# An Antibody Fv on a Cystatin Domain: Reading the Interface Residue by Residue

The target is a cystatin domain-containing protein from Protostomia.

Target sequence: MSAIGGTGAMKEATDEIQMICKSVKDAVESKLNKTFSEFQATSFKSQVVAGVNYFIKVHVGAGEHLHLRVYKPLPGQGELSLHSVQEGKTGADEIMFF

Starting antibody, heavy then light variable domain, each numbered sequentially from its first residue: VH: EVQLVESGGGLVQPGGSLRLSCAASGFTFSNHQISWVRQAPGKGLEWVSLIEADGSGTYYADSVKGRFTISRDNSKNTLYLQMNSLRAEDTAVYYCARPGYFGSDEDGAVWGQGTLVTVSS VL: DIQMTQSPSSLSASVGDRVTITCQASQDVSFFVNWYQQKPGKAPKLLIYDSDDLQTGVPSRFSGSGSGTDFTFTISSLQPEDIATYYCQQLRYLPYTFGQGTKVEIK

A model of the two together, with the target as the first chain:
């Protein structure tokens, strides 16, 4: 049980993940009442539902990271939506389910 | 402990109907989408249907669309599959399954033990 | 529908052998592939999710790799308890289709 959320479970961000982040950036900024000049996905985990829940590590400058939870519906079933955000993360923090 | 237990299988004639149930325990049922997956005797696995956690979306394989209806009652922690206009090719063991998720003590996918449906004249 | 073609359909190997099973998707499914083990009379058990992520509690001799259309499942050192049928499944697009299965036996 020592490997819950183990380091080998994270995948490097792809162009698709960067586009997902771009799509929800305004929602993240609104939720946190902040503006980010850097907003770069670095890694992610996913959970298949009817669609996909993405858990994305996003670098926002000076080593500060966010973890985002974003829902991508099945094709034709709606638009991406931001579920929740965790602040105050480092690049080394493991993405955990939230 | 997390469990899914199917019931309602049996022998039925072609054209008949059956209703399968899947009783859930040990987790917050209303937070999870659940699927039906079937396996004909001696054959591989076939995804059949899926329902979203709140019941708002239902999805079906083409082979069963229009004949099967998935539903759930979150107050009873129970998933259902109403099967109408049954055909011989619907003969299978039917499993209910919850997808797993990472970072939790409950992160494994959960499958029931299955219930046998036999469609034969 | 996305077709998942598994190879081989069956194999026999000795204890300690490296076993490799492949799965080819008819369209790009990214990394959304799971691998399951099923023993006779039992429900399937998830071993690998998202192509290469080991499910908690699964022995490290099991592994997966691949993305896009070509996926590989490996048992690094076959054990007697690994006798089973193994299935891949894609989860990018409905219907969430399975491969036809690979039966693994011990010589």
């Amino acid at each position: 049980m020592s490997a819950i959320g183990g380091t080998g479970a994270m995948k490097e961000a792809t162009d698709e993940i960067q586009m997902i982040c771009k799509s929800v950036k305004d929602a993240v900024e609104s939720k946190l009442n902040k503006t980010f000049s850097e907003f770069q996905a670095t890694s992610f985990k996913s959970q298949v539902v009817a669609g996909v829940n993405y858990f994305i590590k996003v670098h926002v400058g000076a080593g500060e990271h966010l973890h985002l939870r974003v829902y991508k519906p099945l094709p034709g079933q709606g638009e991406l939506s931001l579920h929740s955000v965790q602040e105050g993360k480092t690049g080394a923090d493991e993405i955990m389910f939230f | 402990e997390v469990q899914l237990v199917e019931s309602g299988g049996g022998l039925v004639q072609p054209g008949g109907s059956l209703r399968l149930s899947c009783a859930a325990s040990g987790f917050t049922f209303s937070n999870h989408q659940i699927s039906w997956v079937r396996q004909a005797p001696g054959k591989g696995l076939e995804w059949v249907s899926l329902i979203e956690a709140d019941g708002s979306g239902t999805y079906y394989a083409d082979s069963v669309k229009g004949r099967f209806t998935i539903s759930r009652d979150n107050s009873k922690n129970t998933l259902y599959l109403q099967m109408n206009s049954l055909r011989a090719e619907d003969t299978a063991v039917y499993y209910c399954a919850r997808p797993g998720y990472f970072g939790s003590d409950e992160d494994g996918a959960v499958w029931g033990q299955g219930t046998l449906v036999t469609v034969s004249s | 529908d996305i077709q998942m073609t598994q190879s081989p359909s069956s194999l026999s190997a000795s204890v300690g052998d490296r076993v490799t099973i492949t799965c080819q998707a008819s369209q790009d499914v990214s990394f959304f592939v799971n691998w399951y083990q099923q023993k006779p009379g039992k429900a399937p058990k998830l071993l690998i999710y998202d192509s290469d992520d080991l499910q908690t509690g699964v022995p490290s001799r099991f592994s997966g790799s691949g993305s896009g259309t070509d996926f590989t499942f490996t048992i690094s050192s076959l054990q007697p308890e690994d006798i089973a049928t193994y299935y891949c499944q894609q989860l990018r697009y409905l219907p969430y289709t399975f491969g036809q299965g690979t039966k693994v036996e011990i010589k």

Every structure and every binding outcome described here was computed, not measured.

## Around target K11 and S46

The first design was the starting antibody carrying heavy E52V, heavy D105K and light F31Q, and it was predicted to fall far short of its parent in binding the target. In the parent, light F31 (CDR-L1) packed against target K11, F44 and S46, heavy E52 (CDR-H2) lay on target A50, and heavy D105 (CDR-H3) only grazed target I4. The model of the new design was too uncertain to read its contacts. Glutamine has no aromatic ring to replace that of F31, which may have contributed. The starting antibody remained the parent.

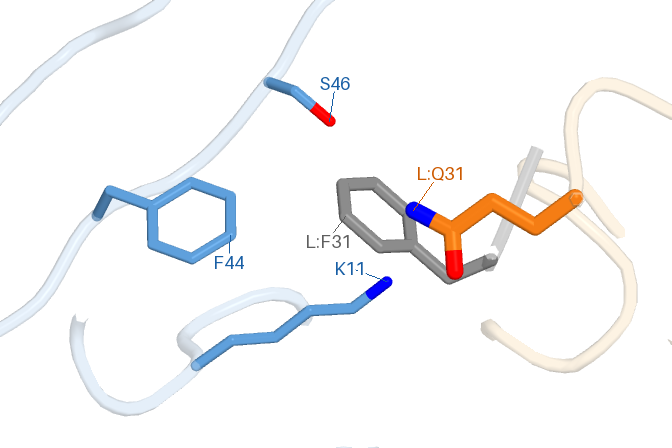
Light F31Q beside target K11, F44 and S46, with the old side chain in gray, the new one in orange and the target's residues in blue. Throughout, dashed lines are the polar contacts of just the one model drawn; the text follows the consensus of the predictions, so the two can differ.

Modeling suggested that, upon heavy Y101W, light F31L and light D50T, the binder lost a great deal of affinity for the target. Heavy Y101 (CDR-H3) had packed on target Q47, and light F31 had covered K11, F44 and S46. Light D50 (CDR-L2) had bonded to K11 through its backbone and to S46 through its side chain. No dependable arrangement emerged for the new design. One plausible factor is that threonine gave up the negative charge that D50 held near the positive K11. The parent did not change.

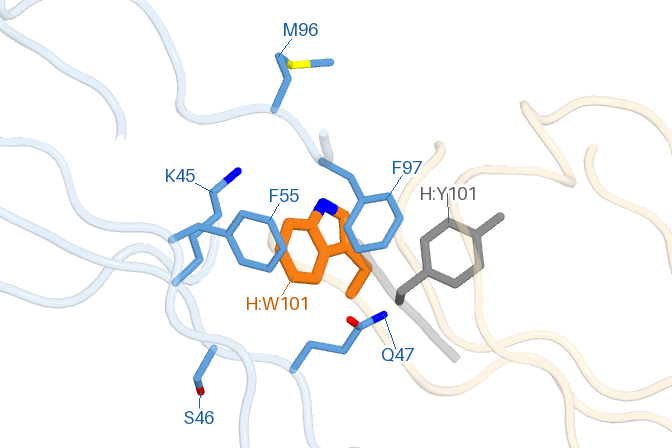
Heavy Y101W, with target K45, S46, Q47, F55, M96 and F97.

## Around target V49 and A50

Let's talk about heavy Q33D, heavy Y101M and light Y96R. Together they were predicted to help binding to the target, and this design became the new parent. Heavy D33 (CDR-H1) kept what Q33 had, packing on target V49 and hydrogen bonding to the backbone of A50. Light R96 (CDR-L3) likewise kept the hydrogen bond of Y96 to the backbone of V49. Heavy M101 touched Q47 more lightly than the tyrosine had, while light D50 now packed on K11. With contacts so well preserved, the source of the gain is unclear, and it can't be assigned to any one mutation.

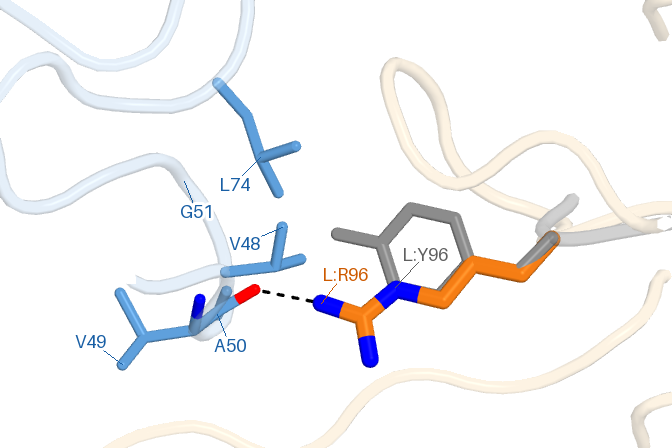
Light Y96R, with target V48, V49, A50, G51 and L74.

## Aromatic residues on both chains

The next design carried heavy Y59L, heavy F102I and light Y49F, and the prediction placed it far below the parent in binding the target. Heavy F102, in CDR-H3, had the broadest contact of the three, packing on target K45, F55, I95, M96 and F97. Heavy Y59 (CDR-H2) lay on A50 and L74, and light Y49, a framework residue, hydrogen bonded to the backbone of A9. The modeled complex no longer held together reliably. Isoleucine is smaller than phenylalanine and has no ring, so it probably filled that broad site less well. The parent stayed in place.

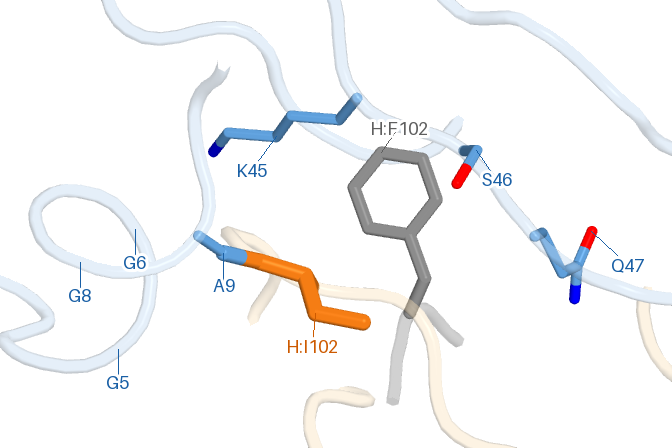
Heavy F102I, with target G5, G6, G8, A9, K45, S46 and Q47.

Modeling suggested that heavy L50I, light F32V and light D50Y together cost the binder much of its affinity for the target. In the parent, light F32 (CDR-L1) packed on target V48, V52 and Y54, heavy L50 (CDR-H2) sat on A50, and light D50 met K11 through both packing and a backbone hydrogen bond. The new contacts could not be assigned with any assurance. Valine is much smaller than phenylalanine, which may have left the V48, V52 and Y54 surface poorly covered. These mutations were dropped.

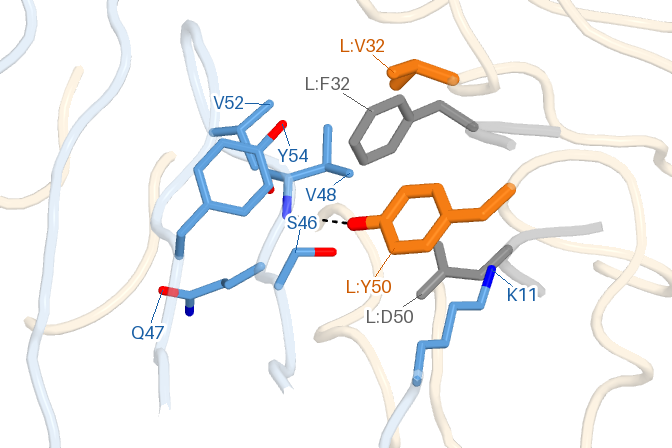
Light D50Y and light F32V, with target K11, S46, Q47, V48, V52 and Y54.

Let's talk about heavy P99R, light F31M and light L94E. The set was predicted to hurt binding to the target badly. Light L94 (CDR-L3) had packed on target L74, light F31 on K11 and F44, and heavy P99 (CDR-H3) had brushed V48. Again the model gave no trustworthy binding arrangement. Glutamate put a charge where a greasy side chain had met a greasy leucine, a likely mismatch, though the other two mutations may have mattered as much. The parent carried on unchanged.

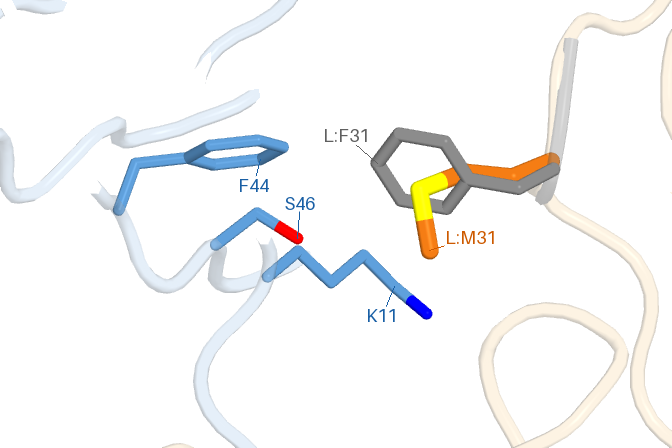
Light F31M, laid onto the earlier design's pose, with target K11, F44 and S46.

## Light-chain loops near target K72 and V52

Next came a single mutation, light R92Y, and the design carrying it was predicted to outperform the parent in binding the target. It became the new parent. Light R92 (CDR-L3) had formed a salt bridge with target E16 but also sat near K72, another positive charge. Y92 instead packed on V52 and hydrogen bonded to K72. Elsewhere, light F32 gained packing on S46, while heavy L50 lost its packing on A50 and heavy Y59 its packing on L74. Relief from the repulsion between R92 and K72 probably helped.

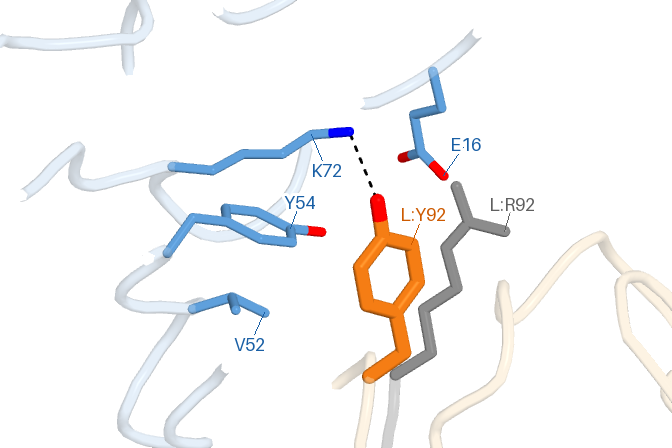
Light R92Y, with target E16, V52, Y54 and K72.

Modeling suggested that, upon heavy N31L, heavy M101L, heavy G103Y and light F32E, the binder lost much of its affinity for the target. Light F32 had packed on target S46, V48, V52 and Y54, and E32 kept only a hydrogen bond to S46. Heavy L101 held Q47 but lost F97, which heavy Y103 now packed against. Heavy L31 made no lasting contact, and light Y49 lost its hydrogen bond to A9. A charged glutamate is a poor match for the nonpolar V48 and V52, a likely part of the trouble. The parent was kept.

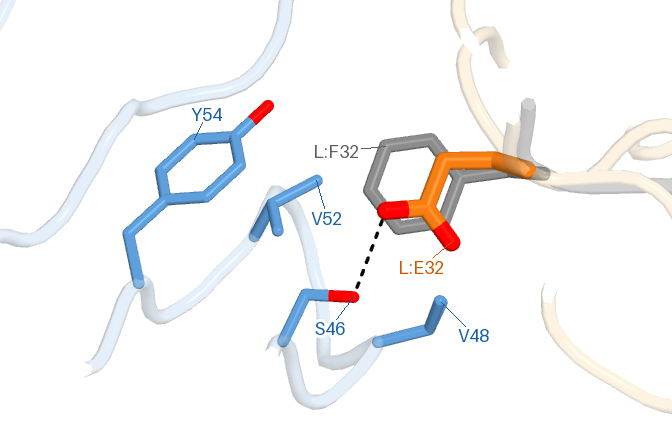
Light F32E, with target S46, V48, V52 and Y54.

Let's talk about heavy Y59S, light S30P, light F31H and light D53G. As a group they were predicted to hurt binding to the target severely. The binder shifted on the target's surface. Heavy S59 lost the packing of Y59 on A50, and light H31 lost that of F31 on K11 and F44. Light P30 no longer reached E16, and light Y49 again lost its bond to A9. Light D53 (CDR-L2) had packed on A9 and formed a salt bridge with K11, whereas G53 merely grazed K11. Glycine has no charge to offer that lysine, so this loss at least is easy to understand. None of the four went forward.

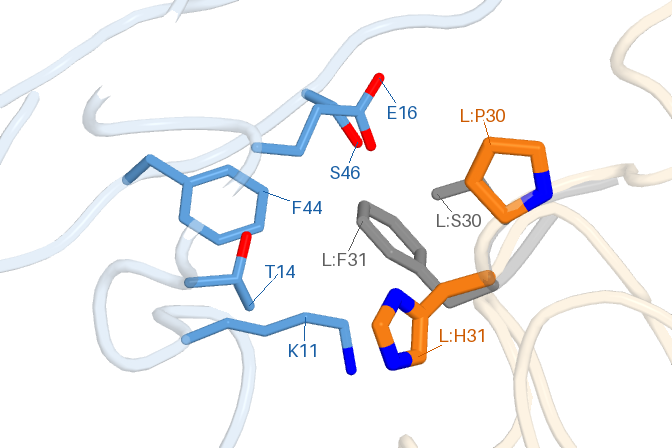
Light F31H and light S30P, with target K11, T14, E16, F44 and S46.

## CDR-H1 and light position 31

The following design carried heavy H32Y, heavy E52N, heavy P99E and light F31Y, and it was predicted to bind the target better than the parent, whose place it took. Light Y31 kept the packing on target K11 and F44 and added a hydrogen bond to S46. Heavy Y32 and E99 made only light contacts, with Q47 and with V48 and V49, while heavy N52 touched A50 less than E52 had. There were losses too: light F32 gave up S46 and Y54, and light Y49 its bond to A9. The hydroxyl of Y31, beside a polar serine, is a reasonable candidate for part of the gain, but the four mutations were not separated.

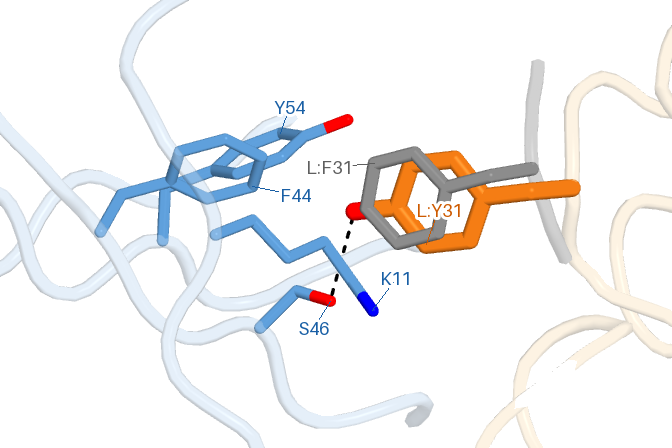
Light F31Y, with target K11, F44, S46 and Y54.

Modeling suggested that heavy N31L, heavy D33N and light R96K together stripped the binder of much of its affinity for the target. Heavy N31 had bonded to target Q47 through its backbone and packed on F97. Heavy D33 had packed on V49 and bonded to the backbone of A50, and light R96 had bonded to the backbone of V49. The new complex could not be modeled dependably. Asparagine and lysine can both form hydrogen bonds, so simple chemistry doesn't explain the size of the drop. The parent stood.

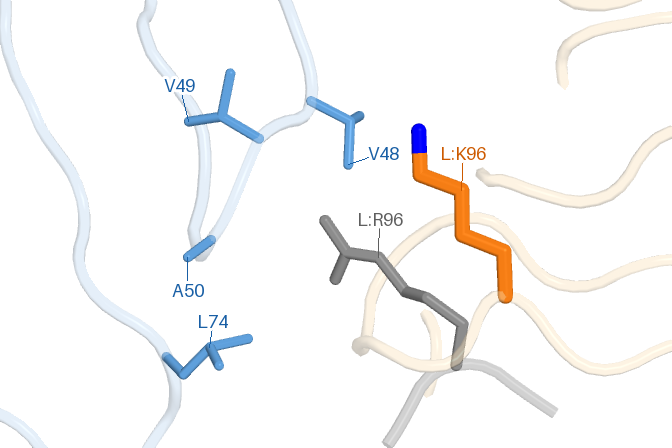
Light R96K, with target V48, V49, A50 and L74.

Let's talk about heavy G100W, made alone. It was predicted to hurt binding to the target badly. Heavy G100 (CDR-H3) had only skimmed target V48, and W100 skimmed S46, Q47 and V48. Light Y92 even gained packing on V52, and light L94 on A50. The contacts therefore don't account for the loss. Tryptophan is far larger than glycine, and crowding within the loop or against the target is one possibility. The mutation was not kept.

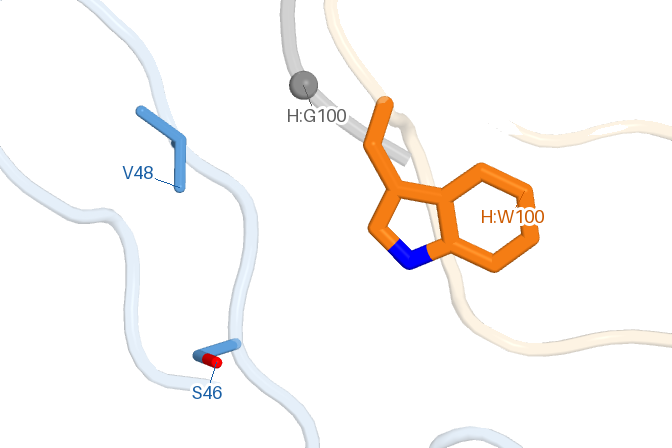
Heavy G100W, with target S46 and V48.

The next design combined heavy Y32G, heavy F102Y, light Y49P and light L94F, and it was predicted to bind the target far less well than the parent. Heavy F102 had packed on target K45, F55, I95, M96 and F97, light Y49 on A9 and light L94 on L74, while heavy Y32 brushed Q47. No reliable set of new contacts could be read. Tyrosine keeps the ring of F102 but adds a polar hydroxyl, which may suit this largely nonpolar site less well. The parent was retained.

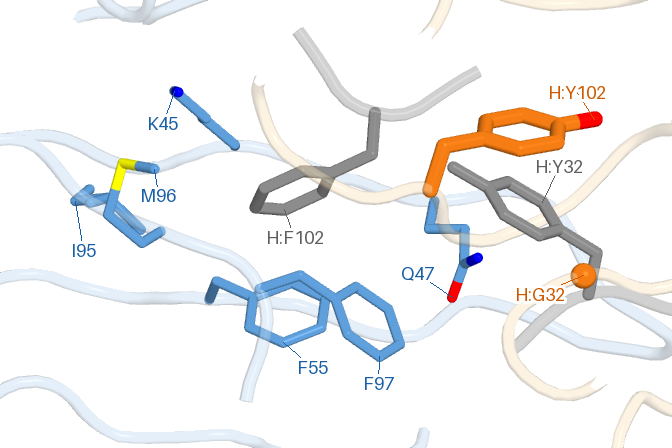
Heavy F102Y and heavy Y32G, laid onto the earlier design's pose, with target K45, Q47, F55, I95, M96 and F97.

## Farther along CDR-H3

Modeling suggested that, upon heavy G103D alone, the binder retained its affinity for the target. Heavy G103 had lightly touched target A9 and K45, and D103 held no lasting contact. So little was at stake in the original contact that losing it probably cost little. With no predicted advantage, the mutation was not carried forward.

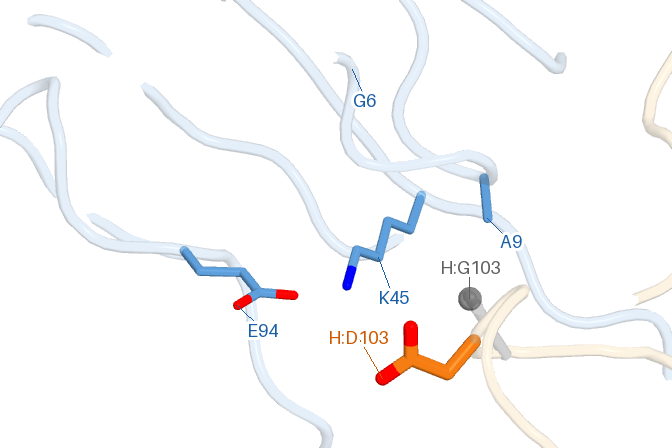
Heavy G103D, with target G6, A9, K45 and E94.

Let's talk about heavy N31D, heavy M101Q, light Y31F and light Y92L. Together they were predicted to hurt binding to the target, though less drastically than many earlier sets. Heavy D31 and Q101 kept the contacts of N31 and M101. Light F31 still packed on target K11 and F44 but lost the hydrogen bond to S46. Light L92 lost the bond to K72 and only grazed V52, L74 and P75. Light D50, D52 and D53 gained contacts with S46, K11 and A9 respectively. Phenylalanine and leucine both lack tyrosine's hydroxyl, so the two lost hydrogen bonds probably contributed. The parent stayed.

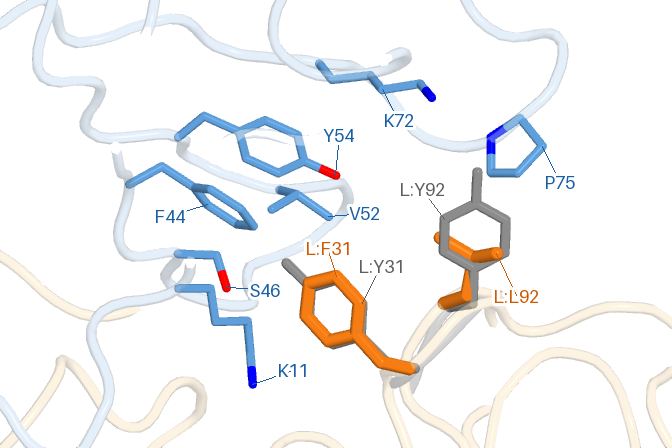
Light Y31F and light Y92L, with target K11, F44, S46, V52, Y54, K72 and P75.

The last design carried heavy I34M, heavy G103D and heavy E106D, and it was predicted to match the parent in binding the target. Neither heavy position 34 nor 106 had a lasting target contact before or after. Heavy D103 now sat near target E94, a like charge, and light Y49 lost its packing on A9. These small drawbacks evidently did not register in the prediction, perhaps because the mutated positions lie at the margin of the interface. The parent was left as it was.

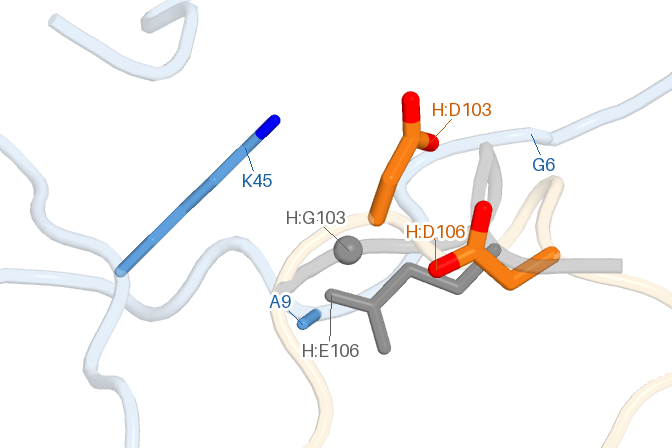
Heavy G103D and heavy E106D, with target G6, A9 and K45.

The best design overall was therefore the one that introduced light Y31. Relative to the starting antibody it carries heavy H32Y, Q33D, E52N, P99E and Y101M, and light F31Y, R92Y and Y96R. Its predicted binding is far better than the start's.

Final design, heavy then light variable domain: VH: EVQLVESGGGLVQPGGSLRLSCAASGFTFSNYDISWVRQAPGKGLEWVSLINADGSGTYYADSVKGRFTISRDNSKNTLYLQMNSLRAEDTAVYYCAREGMFGSDEDGAVWGQGTLVTVSS VL: DIQMTQSPSSLSASVGDRVTITCQASQDVSYFVNWYQQKPGKAPKLLIYDSDDLQTGVPSRFSGSGSGTDFTFTISSLQPEDIATYYCQQLYYLPRTFGQGTKVEIK

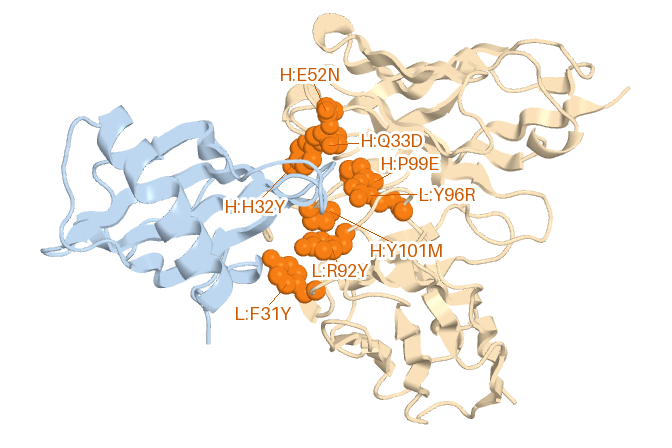
The whole final complex, with the target in pale blue, the binder in pale orange and the side chains that differ from the start as orange spheres.

## What this target wants from a binder

The predictions favor a light chain that brings aromatic rings and acids to the target's K11 side. At light 31, a tyrosine that packs on K11 and F44 and bonds to S46 looks best. Glutamine, leucine, methionine and histidine all appeared in designs that fell far behind, though always with other mutations. Light F32 suits V48 and V52, and designs with valine or glutamate there did poorly. Light D50 and D53 offer negative charge to K11, and sets that removed either one lost heavily.

At light 92, the clearest lesson is to avoid a positive charge near K72: tyrosine alone improved on arginine. Light L94 meets L74 with a greasy side chain, and neither glutamate nor phenylalanine appeared in a successful set. Arginine at light 96 holds the backbone of V49.

On the heavy chain, the predictions favor phenylalanine at 102, filling the site formed by K45, F55, I95, M96 and F97. They also favor D33 bonding to the backbone of A50, N31 against Q47 and F97, and tyrosine at 59 on A50. Changes at these positions came only in groups, so their separate worth is uncertain. Heavy G100 should stay small, since tryptophan alone was costly. Heavy 103 tolerates aspartate but gains nothing from it.